User: The target is septation protein SpoVG from Ruminococcus gnavus, and the binder is a nanobody.

Target: MNQEIRKEIIKDLELPEIVVQSMSLFPVQPKKTVSIVGIATVEVCGLTIKGVTVKQGQDGLFCNLPQYYSEKDGYRDVVRPTSKRIREAISEAVLQEYKVQKNRRWKT

Starting nanobody: EVKLVESGGGLVQPGGSLRLSCAASGSIVFFVYMGWYRQTPGKQRDLVADIDFEGSTGYGDSVKGRFTISRDNTKNTVYLQMNSLKPEDTAVYYCYGFDIEGVAYWGQGTQVTVSS

The two are predicted to dock like this:
């Protein structure tokens, strides 16, 4: 297989398939400047990313990828996308799923 | 299986203080979000306070300034310091938490009674 052909195939797949495997909506919360309103598990490139949070800020919803906490080191990134396009694709998928599930809950 | 266990409830006079604790039993679970709600007979659930793993806190209007939530992330324990208690604070207080997978855990509740 020619290496240039392999590189072109990889380039055509630059956005991997992103599947929101699960979404949990948090209870209605006391007022805060920023609230975690949901948490999701996302599948990307055959890997499962747990702990993807949906947050409500002053300017709307946004999505954070997981960090872990240790008393020694504080917060540390667990997952870091290699490009802005991938980060935005994950965020869009998660936020869309949150909006869908939030709307279903309120209509019933 | 993992359950949340509340402690520290009881009977107290108006103006008194109580400190509630909530800890996981069984396996160690890291909670990304924990909180307290309370249930009074005949009323809807009242979301009292919450705290995330970054230490950001929120309080219901009826308890703000009187109650303080805190957590020890290394022990997955959440505390609720309740000061200046009023008869209106009488309720069953429930702890809850969500783990990194979004699984919810609920406590069985602890009774707080504020009566002279």
């Amino acid at each position: 297989m020619n290496q240039e052909i392999r590189k072109e195939i990889i380039k055509d797949l630059e956005l991997p398939e992103i599947v929101v495997q699960s979404m949990s909506l948090f209870p209605v919360q006391p007022k805060k400047t920023v609230s975690i309103v949901g948490i999701a598990t996302v599948e990307v490139c055959g890997l499962t990313i747990k702990g993807v949070t949906v947050k409500q800020g002053q300017d709307g919803l946004f999505c954070n990828l997981p960090q872990y906490y240790s008393e020694k080191d504080g917060y540390r990134d667990v997952v870091r996308p290699t490009s802005k396009r991938i980060r935005e694709a994950i965020s869009e998928a998660v936020l869309q799923e949150y909006k869908v599930q939030k709307n279903r809950r309120w209509k019933t | 299986e993992v359950k949340l266990v509340e402690s520290g409830g009881g009977l107290v006079q108006p103006g008194g203080s109580l400190r509630l604790s909530c800890a996981a039993s069984g396996s160690i679970v890291f909670f990304v979000y924990m909180g307290w709600y309370r249930q009074t007979p005949g009323k809807q659930r009242d979301l009292v306070a919450d705290i995330d793993f970054e230490g950001s806190t929120g309080y219901g209007d009826s308890v703000k300034g009187r109650f303080t939530i805190s957590r020890d992330n290394t022990k997955n324990t959440v505390y609720l310091q309740m000061n200046s208690l009023k008869p209106e604070d009488t309720a069953v207080y429930y702890c809850y938490g969500f783990d990194i997978e979004g699984v919810a855990y609920w406590g069985q509740g602890t009774q707080v009674t504020v009566s002279s």

Where is the site?

Expert: It spans target strands carrying S24, F26, I36, I39, T53, K55 and Y75, plus the loop from P27 to K32. Numbering is sequential along each chain, not by antibody convention. All structures and effects here come from computer predictions rather than measurements.

User: Is Y59H in the nanobody a gain-of-affinity mutation?

Expert: Yes, predicted affinity improves greatly, and this variant becomes the baseline. The starting nanobody has no reliable placement, whereas this one docks. H59, in CDR2, only grazes target P30, so its contacts hardly explain the gain.

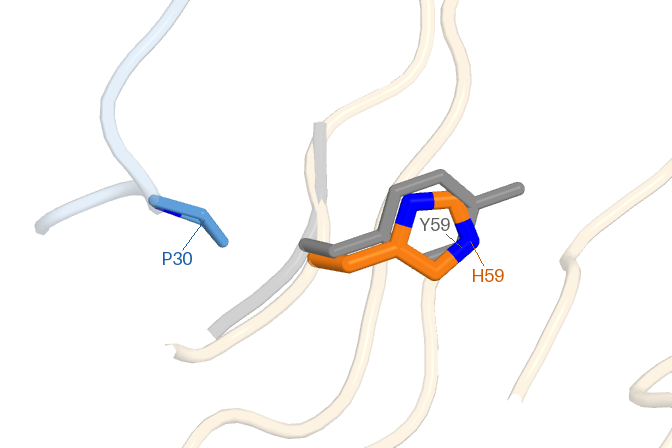
Y59H beside target P30, with the old side chain gray, the new one orange and target residues blue. The close-ups each come from a single predicted structure, whose polar contacts are dashed; only those that persist from model to model count as bonds in the text.

User: How does Y33Q with D50V affect recognition?

Expert: Predicted recognition suffers badly. Y33 in CDR1 rests on target F26 and Q29, while D50 in CDR2 meets target P30 and salt-bridges K32. Removing both ring and charge leaves no convincing pose, though either could be responsible.

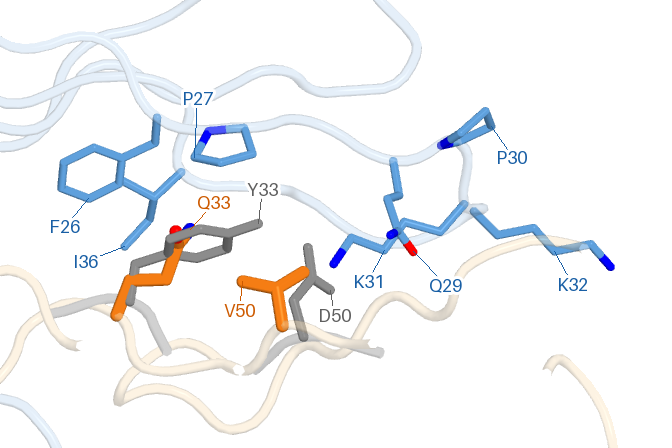
Y33Q and D50V near target F26, Q29, P30 and K32.

User: Would D99S make a stronger or weaker candidate?

Expert: Much weaker, by prediction. This CDR3 position merely brushes target I39 either way. Nanobody L47 loses its packing against target V28, suggesting an indirect effect.

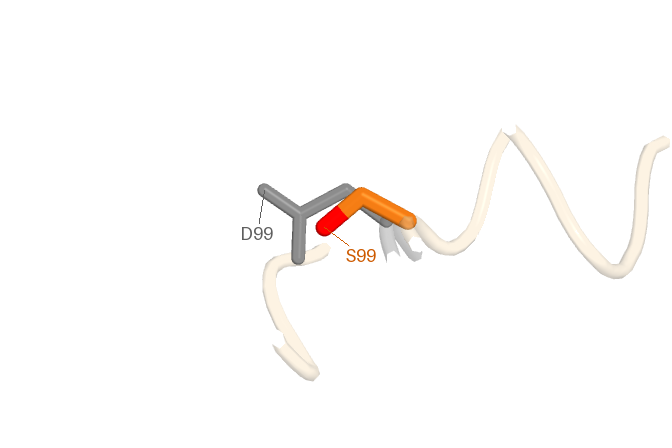
D99S, with no target residue near enough to draw.

User: I100E would impair recognition. True?

Expert: True, modelled recognition is impaired. I100 in CDR3 lies against target K50 and G51, while glutamate only skims I39 and G51, perhaps because a charge suits this patch poorly. Nanobody L47 gains target P27, but nanobody E54 loses its packing against target Y75.

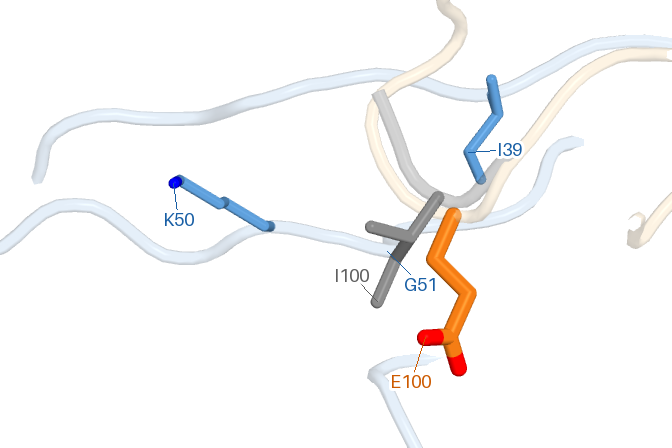
I100E near target I39, K50 and G51.

User: With D50E as the only change, would binding stay the same?

Expert: No, predicted binding falls sharply, with no dependable pose. Glutamate keeps the charge but adds a carbon, which may not fit where aspartate meets target P30 and K32.

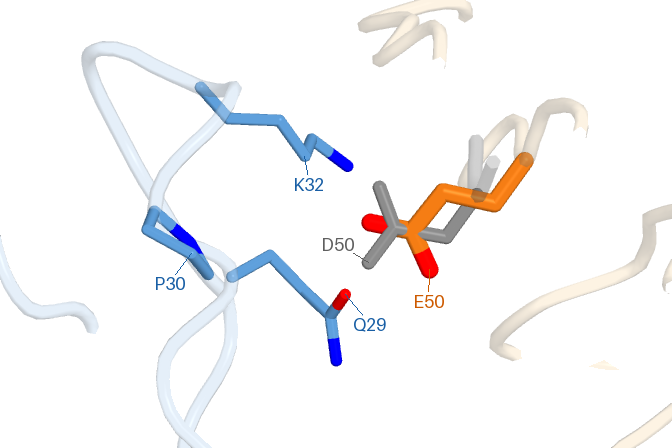
D50E near target Q29, P30 and K32.

User: Which binds more tightly, the baseline or a variant with D50N, G58S and F98L?

Expert: The variant is predicted to, and becomes the baseline. N50 trades the salt bridge for a hydrogen bond to target Q29. In CDR2, where glycine makes little contact, S58 hydrogen-bonds to the target's P30 backbone and leans on K31 and K32. In CDR3, L98 gives up phenylalanine's packing against target F26 and P27.

The pose also shifts: nanobody Y33 gains a hydrogen bond to the target's I36 backbone, while nanobody F53 loses target Y75. No single mutation can take the credit.

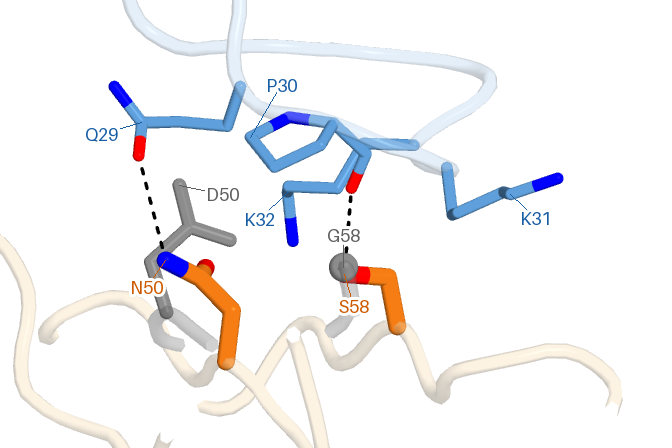
G58S and D50N along target Q29 to K32.

User: Do N50S, L98I and I100V together gain affinity?

Expert: No, computed affinity drops steeply and docking becomes uncertain. Serine may be too short to reach target Q29 as N50 does, and valine may cover target I39 less well than I100, but the effects are not separated.

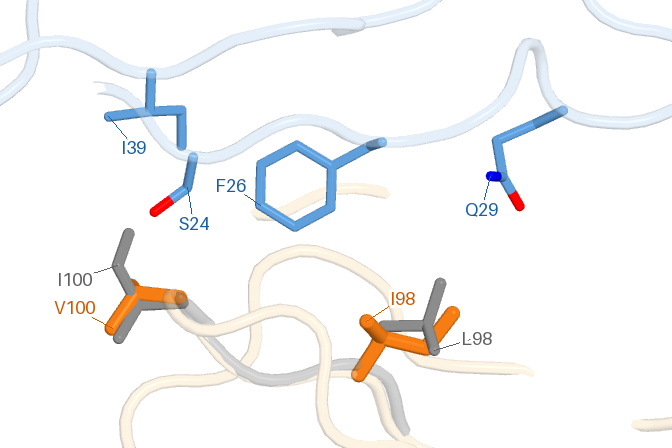
I100V and L98I laid onto the baseline pose, near target S24, F26, Q29 and I39.

User: What does F53H do to recognition?

Expert: Predicted recognition suffers. F53 in CDR2 nestles against target I36, I39 and T53, whereas histidine just grazes the isoleucines. This largely hydrophobic patch probably prefers the larger, nonpolar ring.

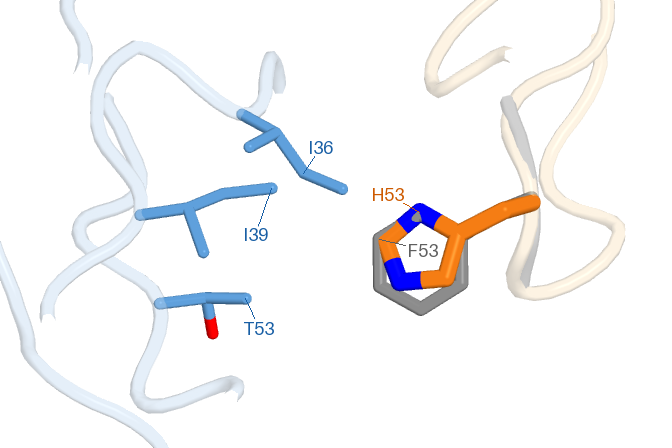
F53H near target I36, I39 and T53.

User: Is Y33L with S56R a stronger or weaker candidate?

Expert: Far weaker in the prediction, with no settled pose. Leucine lacks the ring and hydroxyl that Y33 offers target F26, Q29, K32 and I36. Arginine in CDR2 replaces a serine hydrogen-bonded to target K32 and might repel that lysine. Either could hurt.

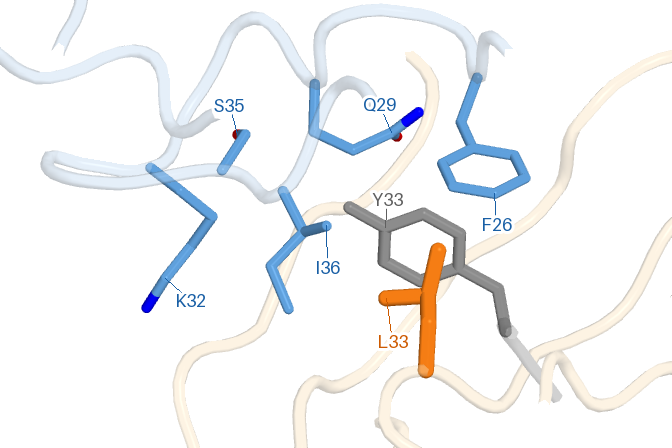
Y33L near target F26, Q29, K32 and I36.

User: Combining M34L, N50D and T57A would impair recognition. True?

Expert: True, modelled recognition is severely impaired and placement becomes unreliable. M34 in CDR1 has no consistent target contact, and T57 in CDR2 only brushes target K32. That casts suspicion on disturbing N50's bond to target Q29, without proving it.

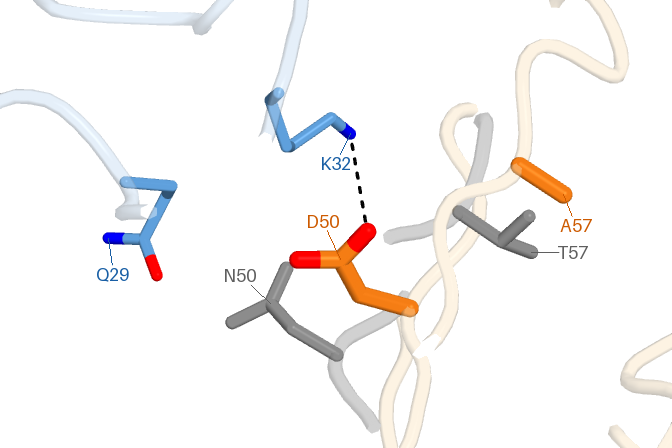
N50D and T57A near target Q29 and K32.

User: If only D52E and S58P differed, would binding hold?

Expert: No, expected binding decreases greatly, leaving no clear pose. D52 in CDR2 salt-bridges target K32 and touches I36, and a longer acid may misalign. Proline removes S58's hydroxyl beside target P30 and constrains the backbone. Both are plausible causes.

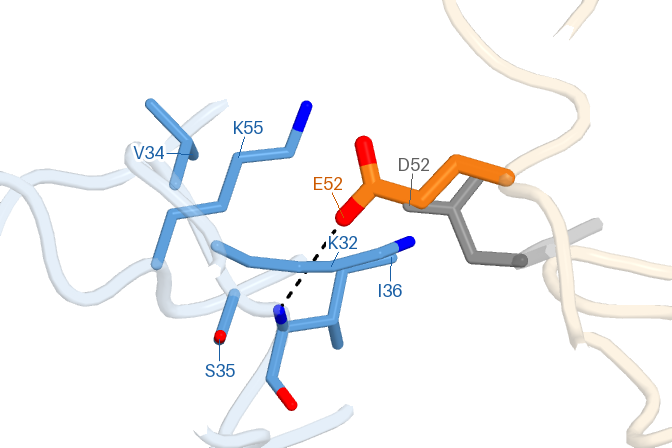
D52E near target K32, I36 and K55.

User: Compare S56F plus T57W with the baseline: which binds more tightly?

Expert: The baseline is predicted to. F56 keeps the backbone hydrogen bond to target K32 but loses serine's side-chain bond, a possible cause. W57, despite its bulk, only grazes that lysine, as threonine does.

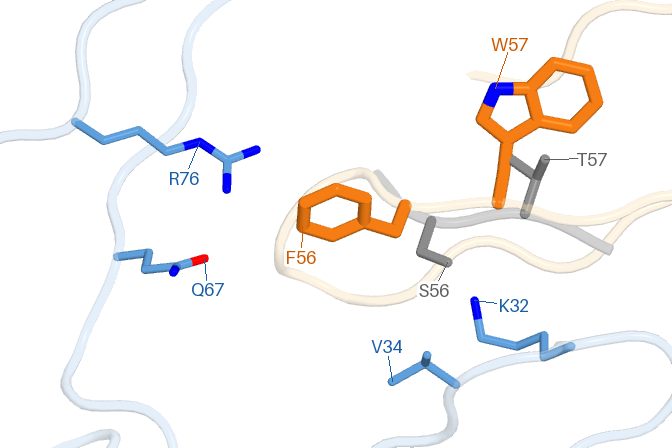
S56F and T57W near target K32, V34, Q67 and R76.

User: Does reverting with N50D and S58G gain affinity?

Expert: No, predicted affinity plunges, and the pose with hydrogen bonds to target Q29 and P30 is no longer secure. This variant amounts to the earlier baseline plus F98L, so leucine apparently needs N50, S58 or both alongside it.

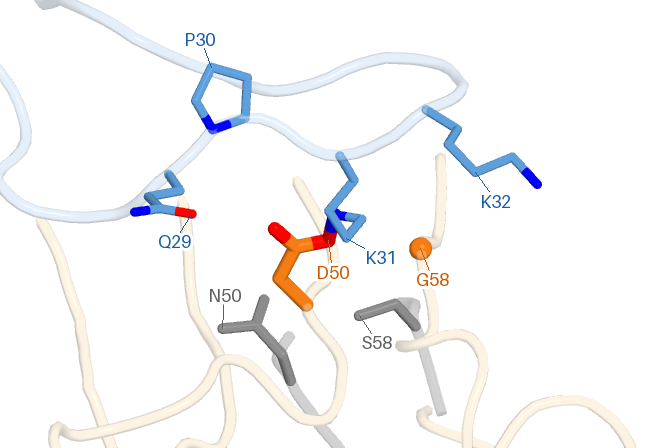
S58G and N50D along target Q29 to K32.

User: How does recognition respond to Y96W with D99S?

Expert: Predicted recognition improves, and both CDR3 mutations join the baseline. The contacts do not explain it: before and after, position 96 skims target Q29 and position 99 skims target F26. D99S is harmful alone in the earlier baseline, so context seems to matter.

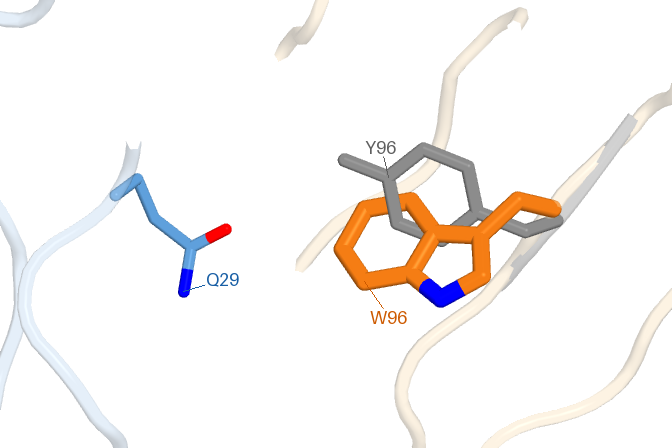
Y96W beside target Q29.

User: Would S58G, H59Y and W96Y together make a stronger or weaker candidate?

Expert: Neither; predicted binding seems equivalent, so the baseline stays. G58 loses the hydrogen bond to target P30, position 59 still brushes target K31, and Y96 loses a faint contact with target Q29. The remaining D50N, F98L and D99S apparently suffice.

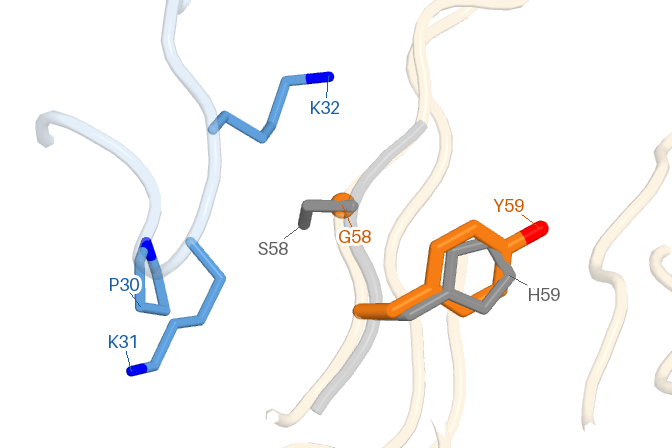
S58G and H59Y near target P30, K31 and K32.

User: F53R, S56E and T57A together would impair recognition. True?

Expert: True, computed recognition deteriorates greatly, with no trustworthy pose. Arginine would bring charge to target I36 and I39, where even histidine fares poorly. Glutamate might attract target K32 yet miss serine's hydrogen-bond geometry. The three effects cannot be separated.

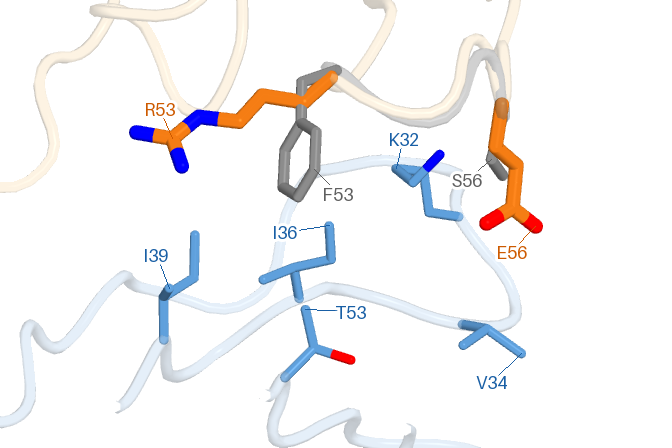
F53R and S56E laid onto the baseline pose, near target K32, I36, I39 and T53.

User: Which design is best overall?

Expert: The one carrying D50N, G58S, Y59H, Y96W, F98L and D99S. It is predicted to bind far better than the start, with a confidently modelled interface.

Final nanobody: EVKLVESGGGLVQPGGSLRLSCAASGSIVFFVYMGWYRQTPGKQRDLVANIDFEGSTSHGDSVKGRFTISRDNTKNTVYLQMNSLKPEDTAVYYCWGLSIEGVAYWGQGTQVTVSS

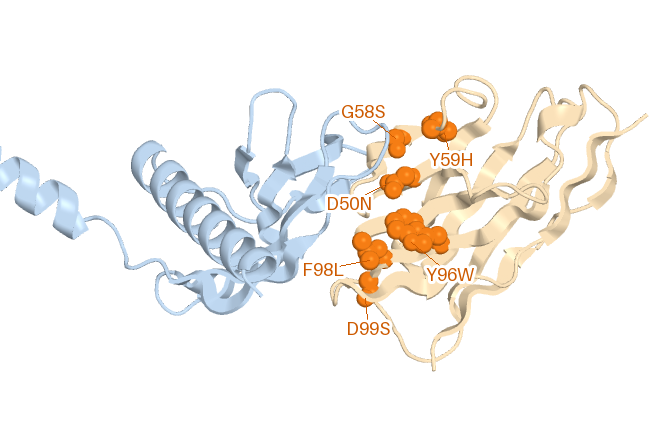
The final complex, with the target pale blue, the nanobody pale orange and side chains differing from the start as orange spheres.

User: What does this target want from a binder?

Expert: The predictions favor hydrophobic side chains over the strands: nanobody F53 on target I36 and I39, nanobody V32 and L98 on target F26, and nanobody I100 on target I39. Nanobody Y33 adds both packing and a hydrogen bond at target I36.

Along the target loop, they favor short polar side chains: nanobody N50 for target Q29, and nanobody D52 and S56 for target K32. The bond from nanobody S58 to target P30 appears dispensable. Nanobody E54 and D61 add salt bridges to target K55 and K31, though neither is varied.

They disfavor histidine at nanobody position 53 and glutamate at 50 or 100. Less certainly, since these come in combinations, they also disfavor replacing Y33, enlarging residues 52 or 56, and restoring D50 once L98 is present.